Worked Problems in Nanobody Design: A Helical Face of a Barstar-Domain Protein

The surface in question is one face of a small protein, built mainly from a helix that offers two large aromatic side chains among acidic and polar neighbours. Beside it lie a strand edge and the start of a second helix, which add greasy patches and a positive charge. The target is a barstar (barnase inhibitor) domain-containing protein from Ruminococcus, and the binder is a nanobody, a single antibody domain that makes contact largely through three loops, CDR1 to CDR3.

Nobody has measured binding here: both the structures and the effects described are a prediction model's output.

Target sequence: MSVTLGIYKGKDYNSGEFVNDVPVSFQRVWNKVWNQALKECKIQIFVDCHYFSIKQIPKVLEELDRIYEWVQINGSEDTEYVLWRIHEQLKPFLIQFYKEHKYEDYWFDLG
Starting nanobody sequence: DVQLVESGGGLVQPGGSLRLSCAASESIASIYVIAWYRQGPGEQRELVAVIFSSGNAFYADSVKGRFTISRDNAKNMVYLLMSNLRPEDTAVYYCNRNDKDPWGQGTQVTVSS

Predicted structure:
């Protein structure tokens, strides 16, 4: 169906309560474009089947910037969609969430 | 800011077609992205289709090949042509810029025999 970023409140993923999902991408586009960008950019945190803490959001934002630039240069017919997801959806959400909650315990699950 | 008003919903049998309309209060020529979303009862609103000012369009996997989004800048309209409708397409459909408030009232599509 689609890839989402799950949000959990708590000291670690296993003890956290689910808060909400944030959409990341249609599954088809994730499989075709994001996976290649993640591999080529050697992305470490923002990868499938991985979770990260709120403290890692600044690093995730840096990773999203690298994905953005890679897709701009190497993208195909799905370029506009991926760039829109990163620039107008994901990054603004993560920036605001971090600003509001950075001293609280939150975890994120990419799936 | 730009107001978007949905219309064209209705009751249709499985396999039927409908065309939804999204009327803008201002020129859409400078609007980078307009999208159709849908929300079933008790469900989260989900992105169905998106169209960019370039004319490029993208679709959720569940509707690809059945739905077509288009824009007519001269009429300040965005359309969603829905073909081969299924009961699971039953929802309130919304058009919106960038998944942001405010949302319109939407237009109900019901696919039922």
């Amino acid at each position: 169906m689609s890839v989402t970023l799950g949000i959990y409140k708590g000291k670690d993923y296993n003890s956290g309560e689910f808060v909400n999902d944030v959409p990341v991408s249609f599954q088809r586009v994730w499989n075709k474009v994001w996976n290649q960008a993640l591999k080529e950019c050697k992305i470490q945190i923002f990868v499938d089947c991985h979770y990260f803490s709120i403290k890692q959001i600044p690093k995730v934002l840096e990773e999203l910037d690298r994905i953005y630039e890679w897709v701009q240069i190497n993208g195909s017919e799905d370029t506009e969609y991926v760039l829109w997801r990163i620039h107008e959806q994901l990054k603004p959400f993560l920036i605001q969430f971090y600003k509001e909650h950075k001293y609280e315990d939150y975890w994120f699950d990419l799936g | 800011d730009v107001q978007l008003v949905e219309s064209g919903g209705g009751l249709v049998q499985p396999g039927g077609s409908l065309r939804l309309s999204c009327a803008a209060s201002e020129s859409i020529a400078s609007i980078y992205v307009i999208a159709w979303y849908r929300q079933g009862p008790g469900e989260q609103r989900e992105l169905v289709a998106v169209i960019f000012s370039s004319g490029n369009a993208f679709y959720a996997d569940s509707v690809k090949g059945r739905f077509t989004i288009s824009r007519d800048n001269a009429k300040n309209m965005v359309y969603l042509l829905m073909s081969n409708l299924r009961p699971e397409d039953t929802a309130v459909y919304y058009c919106n810029r960038n998944d942001k408030d405010p949302w319109g009232q939407g237009t109900q599509v019901t696919v039922s025999s």

Both chains are numbered sequentially, so binder numbers do not follow an antibody scheme. On the target, Y81 and W84 form the aromatic centre, with E80 beside them. R85, E88, Q89 and F93 continue along the helix, while P23, F26 and R28 lie to the side. In the starting design, V33, L47, V50 and F52 of the binder pack on W84, and S54 and N56 hydrogen-bond to E80.

Each problem applies one or two swaps to the template, the best design so far. A design that beats the template replaces it; otherwise the template stands.

1. Problem. The binder's F52, in CDR2, packs on the target's E80, Y81 and W84. What does the swap F52I do to predicted binding?
Solution. Predicted affinity decreases sharply, and the template stays as it is. The model no longer settles on a placement for the binder, so there are no new contacts to read. Isoleucine is greasy but has no aromatic ring, which probably matters beside Y81 and W84.

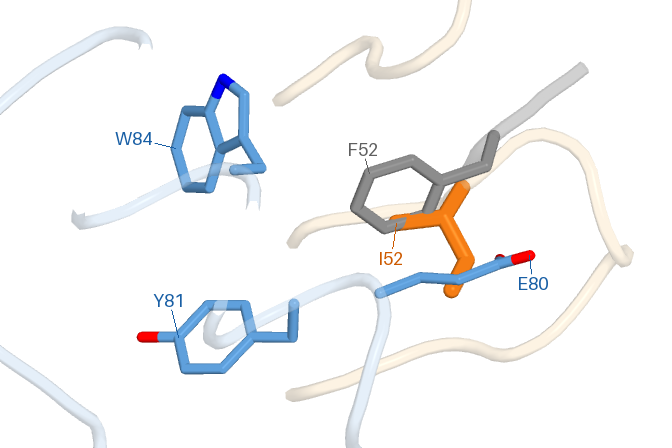
Close-up of F52I, with the old side chain in gray, the new one in orange and the target's E80, Y81 and W84 in blue. The close-ups each come from a single predicted structure, whose polar contacts are dashed; the text follows the consensus of the predictions, so the two can differ.

2. Problem. K100 sits in CDR3 and has no steady contact with the target. What follows from the swap K100F?
Solution. The swap is predicted to improve binding by a large margin, and F100 joins the template. The new ring packs on the target's Q89 and F93. Elsewhere, the binder's Y32 now packs on W84, and D61 packs on R28 and hydrogen-bonds to its backbone, while N98 loses its hydrogen bonds to W84 and Q89. A likely reason is that an aromatic ring suits F93 better than a charged lysine does.

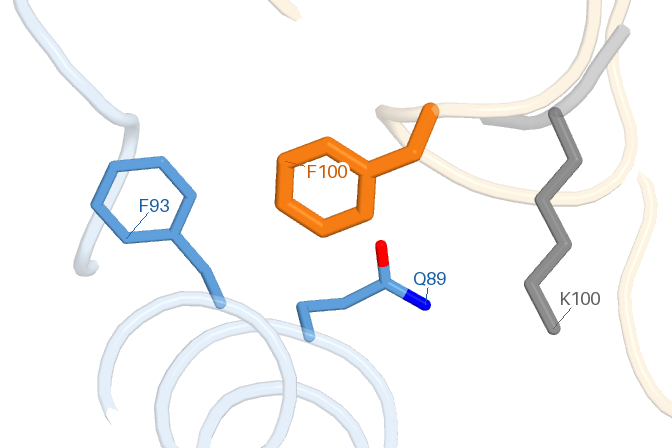
Close-up of K100F with the target's Q89 and F93.

3. Problem. F58, in CDR2, packs on the target's F26, D78 and Y81. How does the template respond to F58N?
Solution. This design is predicted to bind less well, so F58 stays. N58 still packs on F26 and Y81 and adds hydrogen bonds to R28 and D78, so its own contacts do not explain the loss. A hint lies elsewhere: the binder's Y32 no longer packs on W84, and its displaced ring may carry a cost.

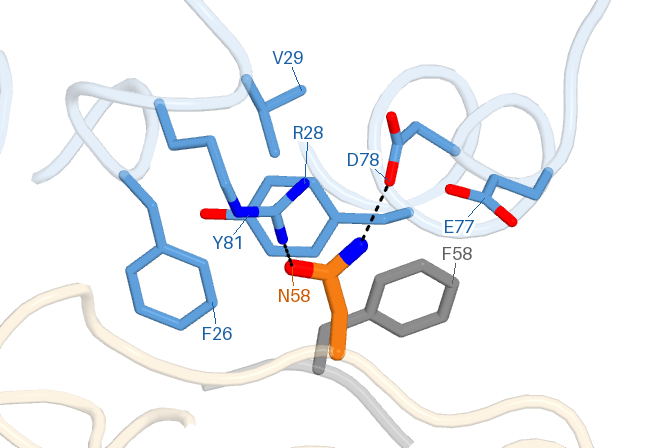
Close-up of F58N with the target's F26, R28, V29, E77, D78 and Y81.

4. Problem. Two swaps come together, F58Y in CDR2 and F100N in CDR3. The old F58 packs on the target's F26, D78 and Y81, and the old F100 on Q89 and F93. Where does the pair leave predicted affinity?
Solution. It decreases, and neither swap is kept. Y58 holds the old packing and gains a hydrogen bond to the backbone of E77, but N100 makes only faint contact with Q89 and F93, and Y32 loses W84. The small, polar asparagine probably fills the space near F93 poorly, though the pair cannot show which swap does the harm.

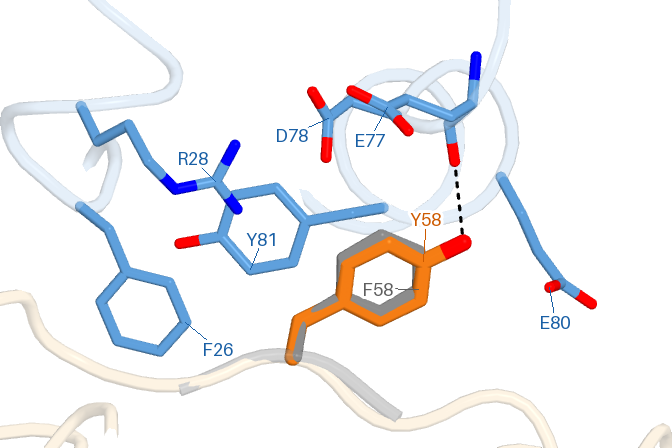
Close-up of F58Y with the target's F26, R28, E77, D78, E80 and Y81.

5. Problem. D99, in CDR3, packs on the target's P23 and Q89, forms a salt bridge with R85, and hydrogen-bonds to Q89 through its own backbone. What does D99P change?
Solution. The swap is predicted to weaken binding, and D99 remains. P99 keeps only the packing on Q89, and Y32 also loses W84. Proline has no charge to pair with R85, which is the likeliest part of the cost.

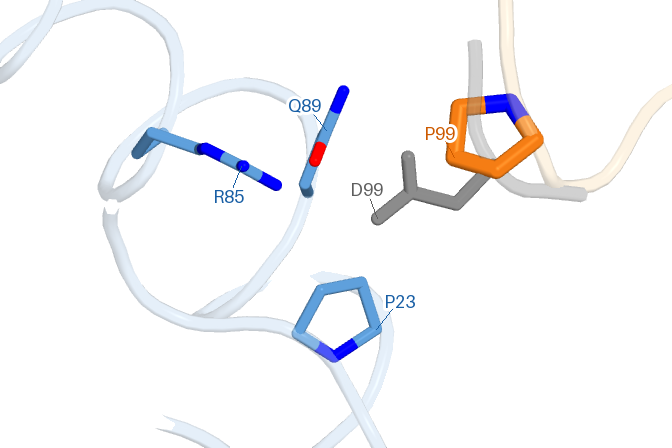
Close-up of D99P with the target's P23, R85 and Q89.

6. Problem. In the template, N98 of CDR3 has only a light contact with the target's Q89. Does N98L matter?
Solution. It matters a great deal: predicted affinity falls steeply, and N98 is retained. The model finds no dependable placement for this design. So light a contact does not explain so large an effect; perhaps a greasy leucine is simply out of place where a polar side chain sat.

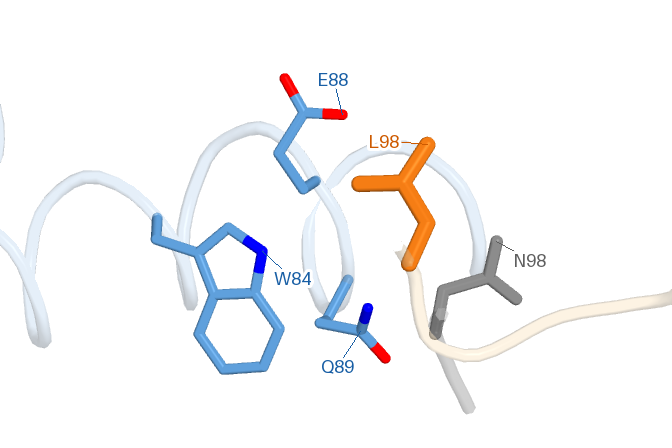
Close-up of N98L with the target's W84, E88 and Q89.

7. Problem. F58N returns, now joined by D99E. The old F58 packs on the target's F26, D78 and Y81; the old D99 packs on P23 and Q89, bridges to R85 and bonds to Q89 through its backbone. How does the pair compare with the template?
Solution. Predicted affinity is about unchanged, so the template is not replaced. N58 again packs on F26 and Y81 and hydrogen-bonds to R28 and D78. E99 merely grazes P23, R85 and Q89, and F100 loses its packing on F93. The contacts do not explain why the pair holds level when F58N alone does not.

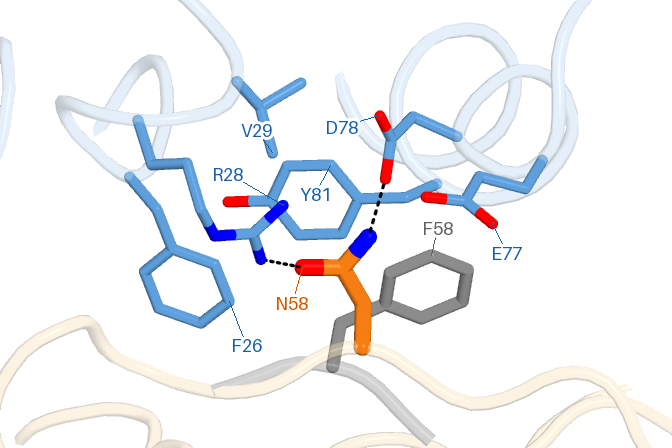
Close-up of F58N with the target's F26, R28, V29, E77, D78 and Y81.

8. Problem. F100 packs on the target's Q89 and F93. Can isoleucine take its place, as F100I?
Solution. The model says no: the swap is predicted to impair binding severely, and F100 stays. No reliable pose emerges, so the new contacts are unknown. Isoleucine is greasy too, so the ring itself, with its size and flat shape, is probably what counts.

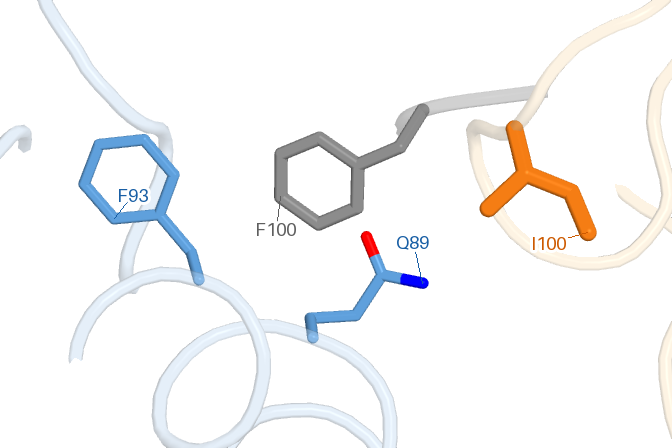
Close-up of F100I with the target's Q89 and F93.

9. Problem. F52L and S54L are made together in CDR2. The old F52 packs on the target's E80, Y81 and W84, and the old S54 hydrogen-bonds to E80. What becomes of the design?
Solution. Predicted affinity drops heavily, and both swaps are discarded. The binder has no trustworthy placement. Leucine offers neither a ring for the aromatic pair nor a polar group for E80, but the two effects cannot be separated here.

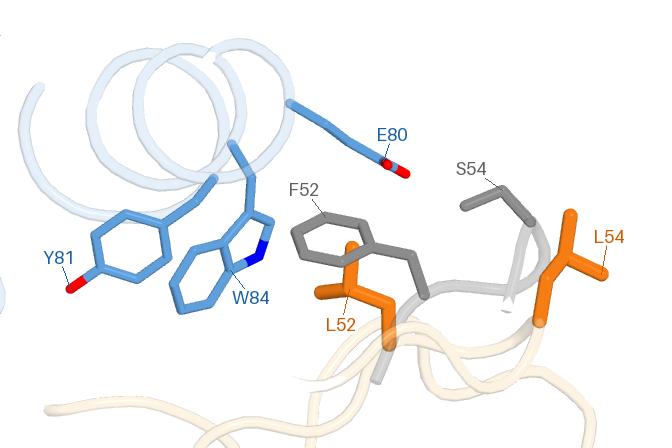
Close-up of F52L and S54L with the target's E80, Y81 and W84.

10. Problem. F52 still packs on the target's E80, Y81 and W84. What if its ring is traded for a smaller, more polar one, by F52H?
Solution. The design is predicted to bind far less well, and F52 is kept. Again the model cannot place the binder with confidence. Histidine is aromatic, so a ring alone seems not to be enough; a large, greasy one appears to be needed.

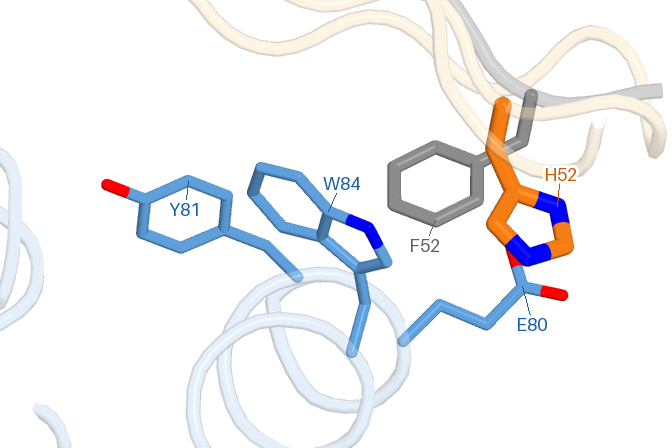
Close-up of F52H with the target's E80, Y81 and W84.

11. Problem. F58Y comes back, this time with F100H. The old F58 packs on the target's F26, D78 and Y81, and the old F100 on Q89 and F93. What is the result?
Solution. The pair is predicted to weaken binding greatly, and the template is unchanged. Y58 packs on D78 and Y81 but loses F26, H100 only brushes E88 and Q89, and Y32 comes away from W84. The polar histidine probably makes a poor partner for F93, though the blame may be shared.

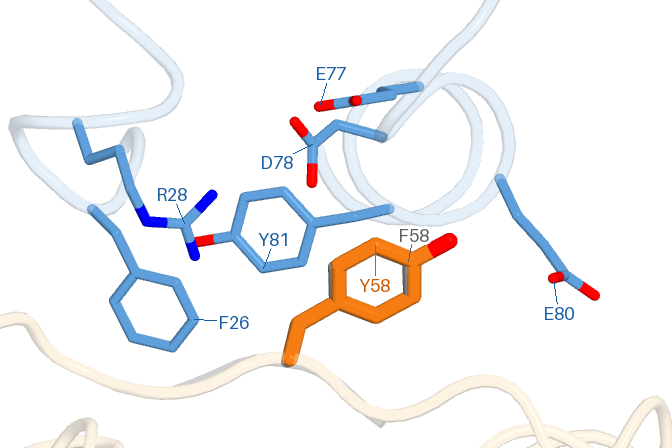
Close-up of F58Y with the target's F26, R28, E77, D78, E80 and Y81.

12. Problem. S54R and D99N are combined. The old S54 hydrogen-bonds to the target's E80, while the old D99 packs on P23 and Q89, bridges to R85 and bonds to Q89 through its backbone. Does the pair help or hurt?
Solution. It hurts badly in the prediction, and neither swap goes forward. R54 does form a salt bridge with E80, and Y32 exchanges its packing on W84 for a hydrogen bond to E80. N99, however, hardly reaches Q89. Asparagine has no charge for R85, so one salt bridge is gained as another is lost, and the size of the drop remains unexplained.

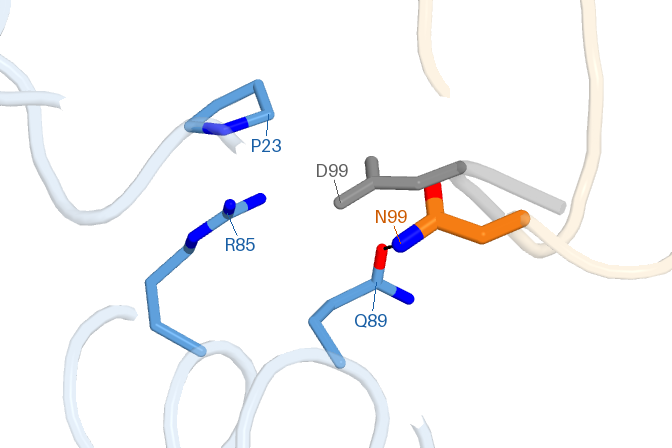
Close-up of D99N with the target's P23, R85 and Q89.

13. Problem. D99 packs on the target's P23 and Q89, pairs with R85 and bonds to Q89 through its backbone. D99E keeps the charge on a longer side chain. Is that enough?
Solution. Predicted affinity decreases, so D99 stays. E99 still packs on P23 and still forms the salt bridge with R85, but both contacts with Q89 are gone. The extra length probably disturbs the close fit, so charge alone does not satisfy this position.

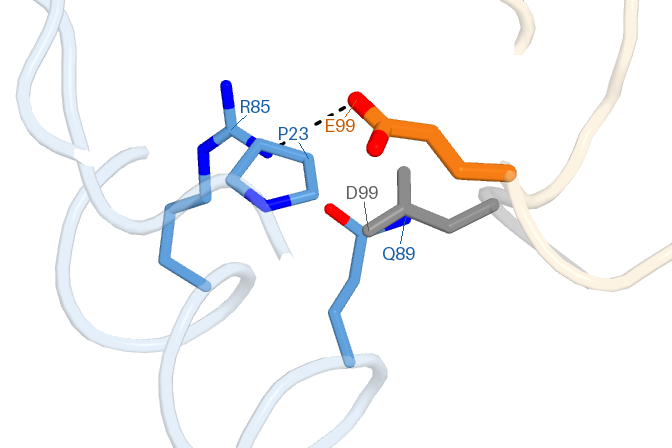
Close-up of D99E with the target's P23, R85 and Q89.

14. Problem. D99N, seen earlier in a pair, is now made alone. It keeps roughly the size of D99, whose contacts are P23, R85 and Q89 on the target. What happens?
Solution. The swap is predicted to impair binding, and it is not adopted. N99 touches Q89 only weakly, and the salt bridge with R85 is gone. The missing negative charge is the plain suspect. The loss is smaller than with S54R alongside, which hints that S54R adds no benefit there.

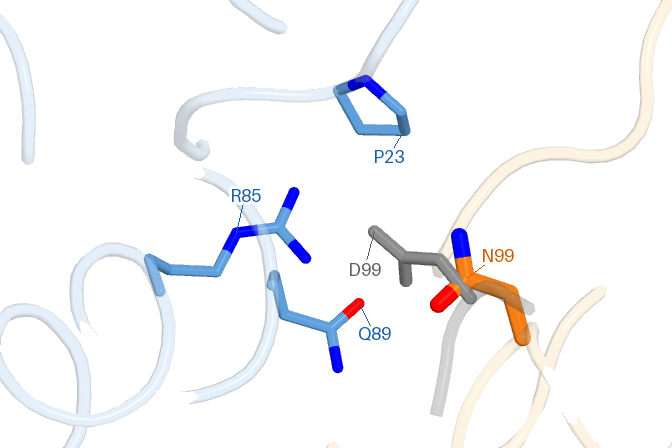
Close-up of D99N with the target's P23, R85 and Q89.

15. Problem. V33W, in CDR1, is paired with F52H. The old V33 packs on the target's W84, and the old F52 on E80, Y81 and W84. How does this design fare?
Solution. Very poorly: predicted affinity decreases by a wide margin, and the template stands. No firm pose is found. F52H alone already does comparable damage, so the result says little about tryptophan at position 33.

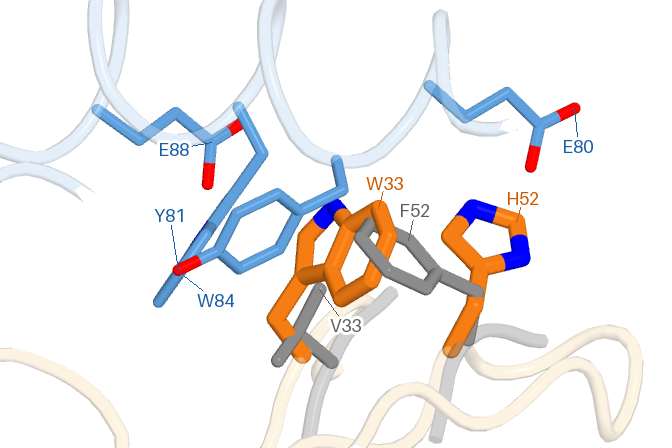
Close-up of V33W and F52H with the target's E80, Y81, W84 and E88.

16. Problem. Y32S, in CDR1, and D99H, in CDR3, arrive together. The old Y32 packs on the target's W84; the old D99 packs on P23 and Q89, bridges to R85 and bonds to Q89 through its backbone. Which way does binding move?
Solution. It is predicted to weaken, and both swaps are dropped. S32 has no steady contact, and H99 retains only the packing on P23. Histidine cannot supply the negative charge that R85 meets in D99, a probable part of the loss.

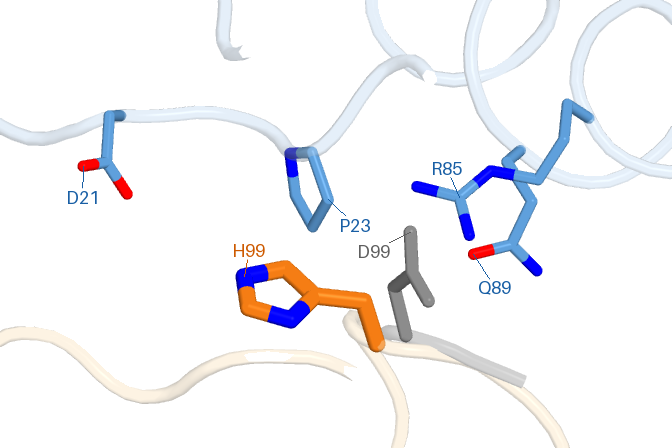
Close-up of D99H with the target's D21, P23, R85 and Q89.

17. Problem. Y32N is joined with F58N. The old Y32 packs on the target's W84, and the old F58 on F26, D78 and Y81. What does the pair do?
Solution. Predicted affinity increases, and N32 and N58 both enter the template. N32 has no steady contact, while N58 packs on F26 and Y81 and hydrogen-bonds to R28 and D78. Because F58N alone is predicted to weaken binding, Y32N appears to make the difference beside N58, perhaps by removing a bulky ring that N58 displaces.

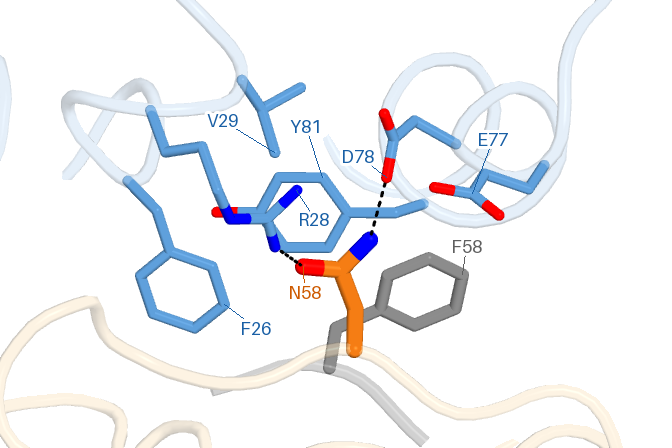
Close-up of F58N with the target's F26, R28, V29, E77, D78 and Y81.

18. Problem. F52R and Y59H are made in CDR2. The old F52 packs on the target's E80, Y81 and W84, while the old Y59 has slight contact with F26 and R28. What is the effect?
Solution. The pair is predicted to damage binding severely, and the template is kept. The model offers no secure placement. Arginine could in principle attract E80, but it lacks the greasy ring that Y81 and W84 meet in F52; Y59H may also contribute.

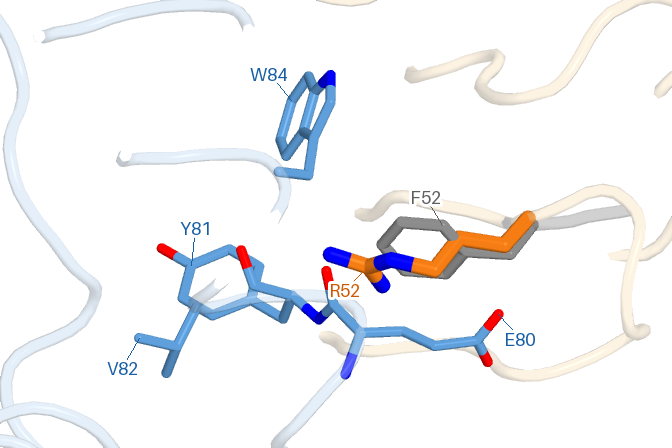
Close-up of F52R, laid onto the earlier design's pose, with the target's E80, Y81, V82 and W84.

19. Problem. V33 packs on the target's W84. What does trimming it, by V33A, do to the template?
Solution. The swap is predicted to strengthen binding, and A33 is carried forward. A33 still packs on W84. Elsewhere in the binder, N32 now hydrogen-bonds to E88, N98 hydrogen-bonds to Q89 and Q44 packs on F18, while F100 gives up its packing on Q89. The smaller side chain may let the binder settle slightly differently, at little cost on W84.

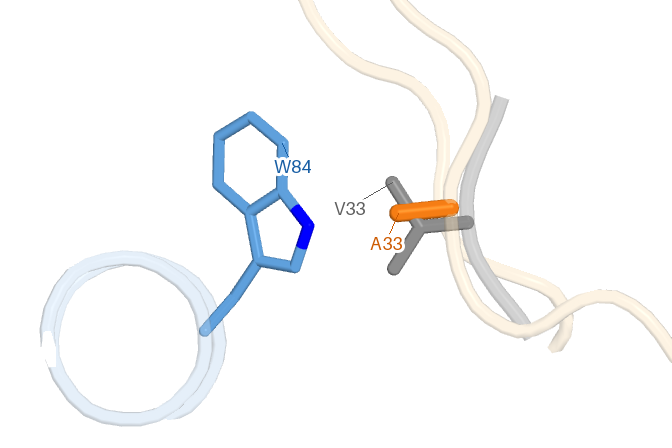
Close-up of V33A with the target's W84.

The best design overall is therefore the last template, which carries Y32N, V33A, F58N and K100F. Its predicted affinity is far above that of the starting design, and the model is confident of its interface.

Final nanobody sequence: DVQLVESGGGLVQPGGSLRLSCAASESIASINAIAWYRQGPGEQRELVAVIFSSGNANYADSVKGRFTISRDNAKNMVYLLMSNLRPEDTAVYYCNRNDFDPWGQGTQVTVSS

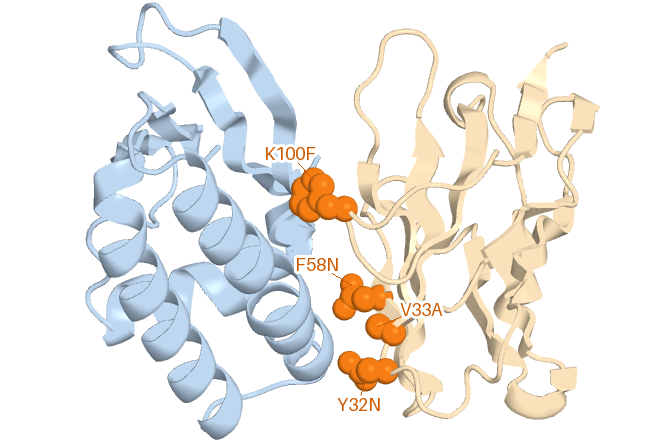
The whole final complex, with the target in pale blue, the binder in pale orange and the side chains that differ from the start as orange spheres.

What does this target want from a binder? At its aromatic centre, the predictions favor a large, greasy ring at position 52, facing Y81 and W84. Isoleucine and histidine each fail there alone, and leucine and arginine fail in pairs. Farther along the helix, they favor phenylalanine at 100, near F93: lysine and isoleucine do worse, as do asparagine and histidine, though those two were tried only alongside F58Y.

Between these sites, position 99 calls for aspartate, with both its negative charge for R85 and its short length. Proline, asparagine and glutamate each cost predicted affinity alone. Next to it, N98 is best left polar, since leucine is strongly disfavored. In CDR2, S54 and N56 offer hydrogen bonds to E80; the swaps at 54 did badly, but always in company.

Positions 32 and 58 are best judged together. Asparagine at 58 can reach R28 and D78, yet it is predicted to help only once Y32 has also become asparagine. At 33, a small alanine is enough against W84, while tryptophan has had no fair test.

The things to avoid, then, are losing the rings at 52 and 100, altering the acid at 99, and assuming that a new hydrogen bond or salt bridge repays what a swap removes. One question stays open: the binder's K64 lies close to the target's R28, a pairing of like charges that no design here changes.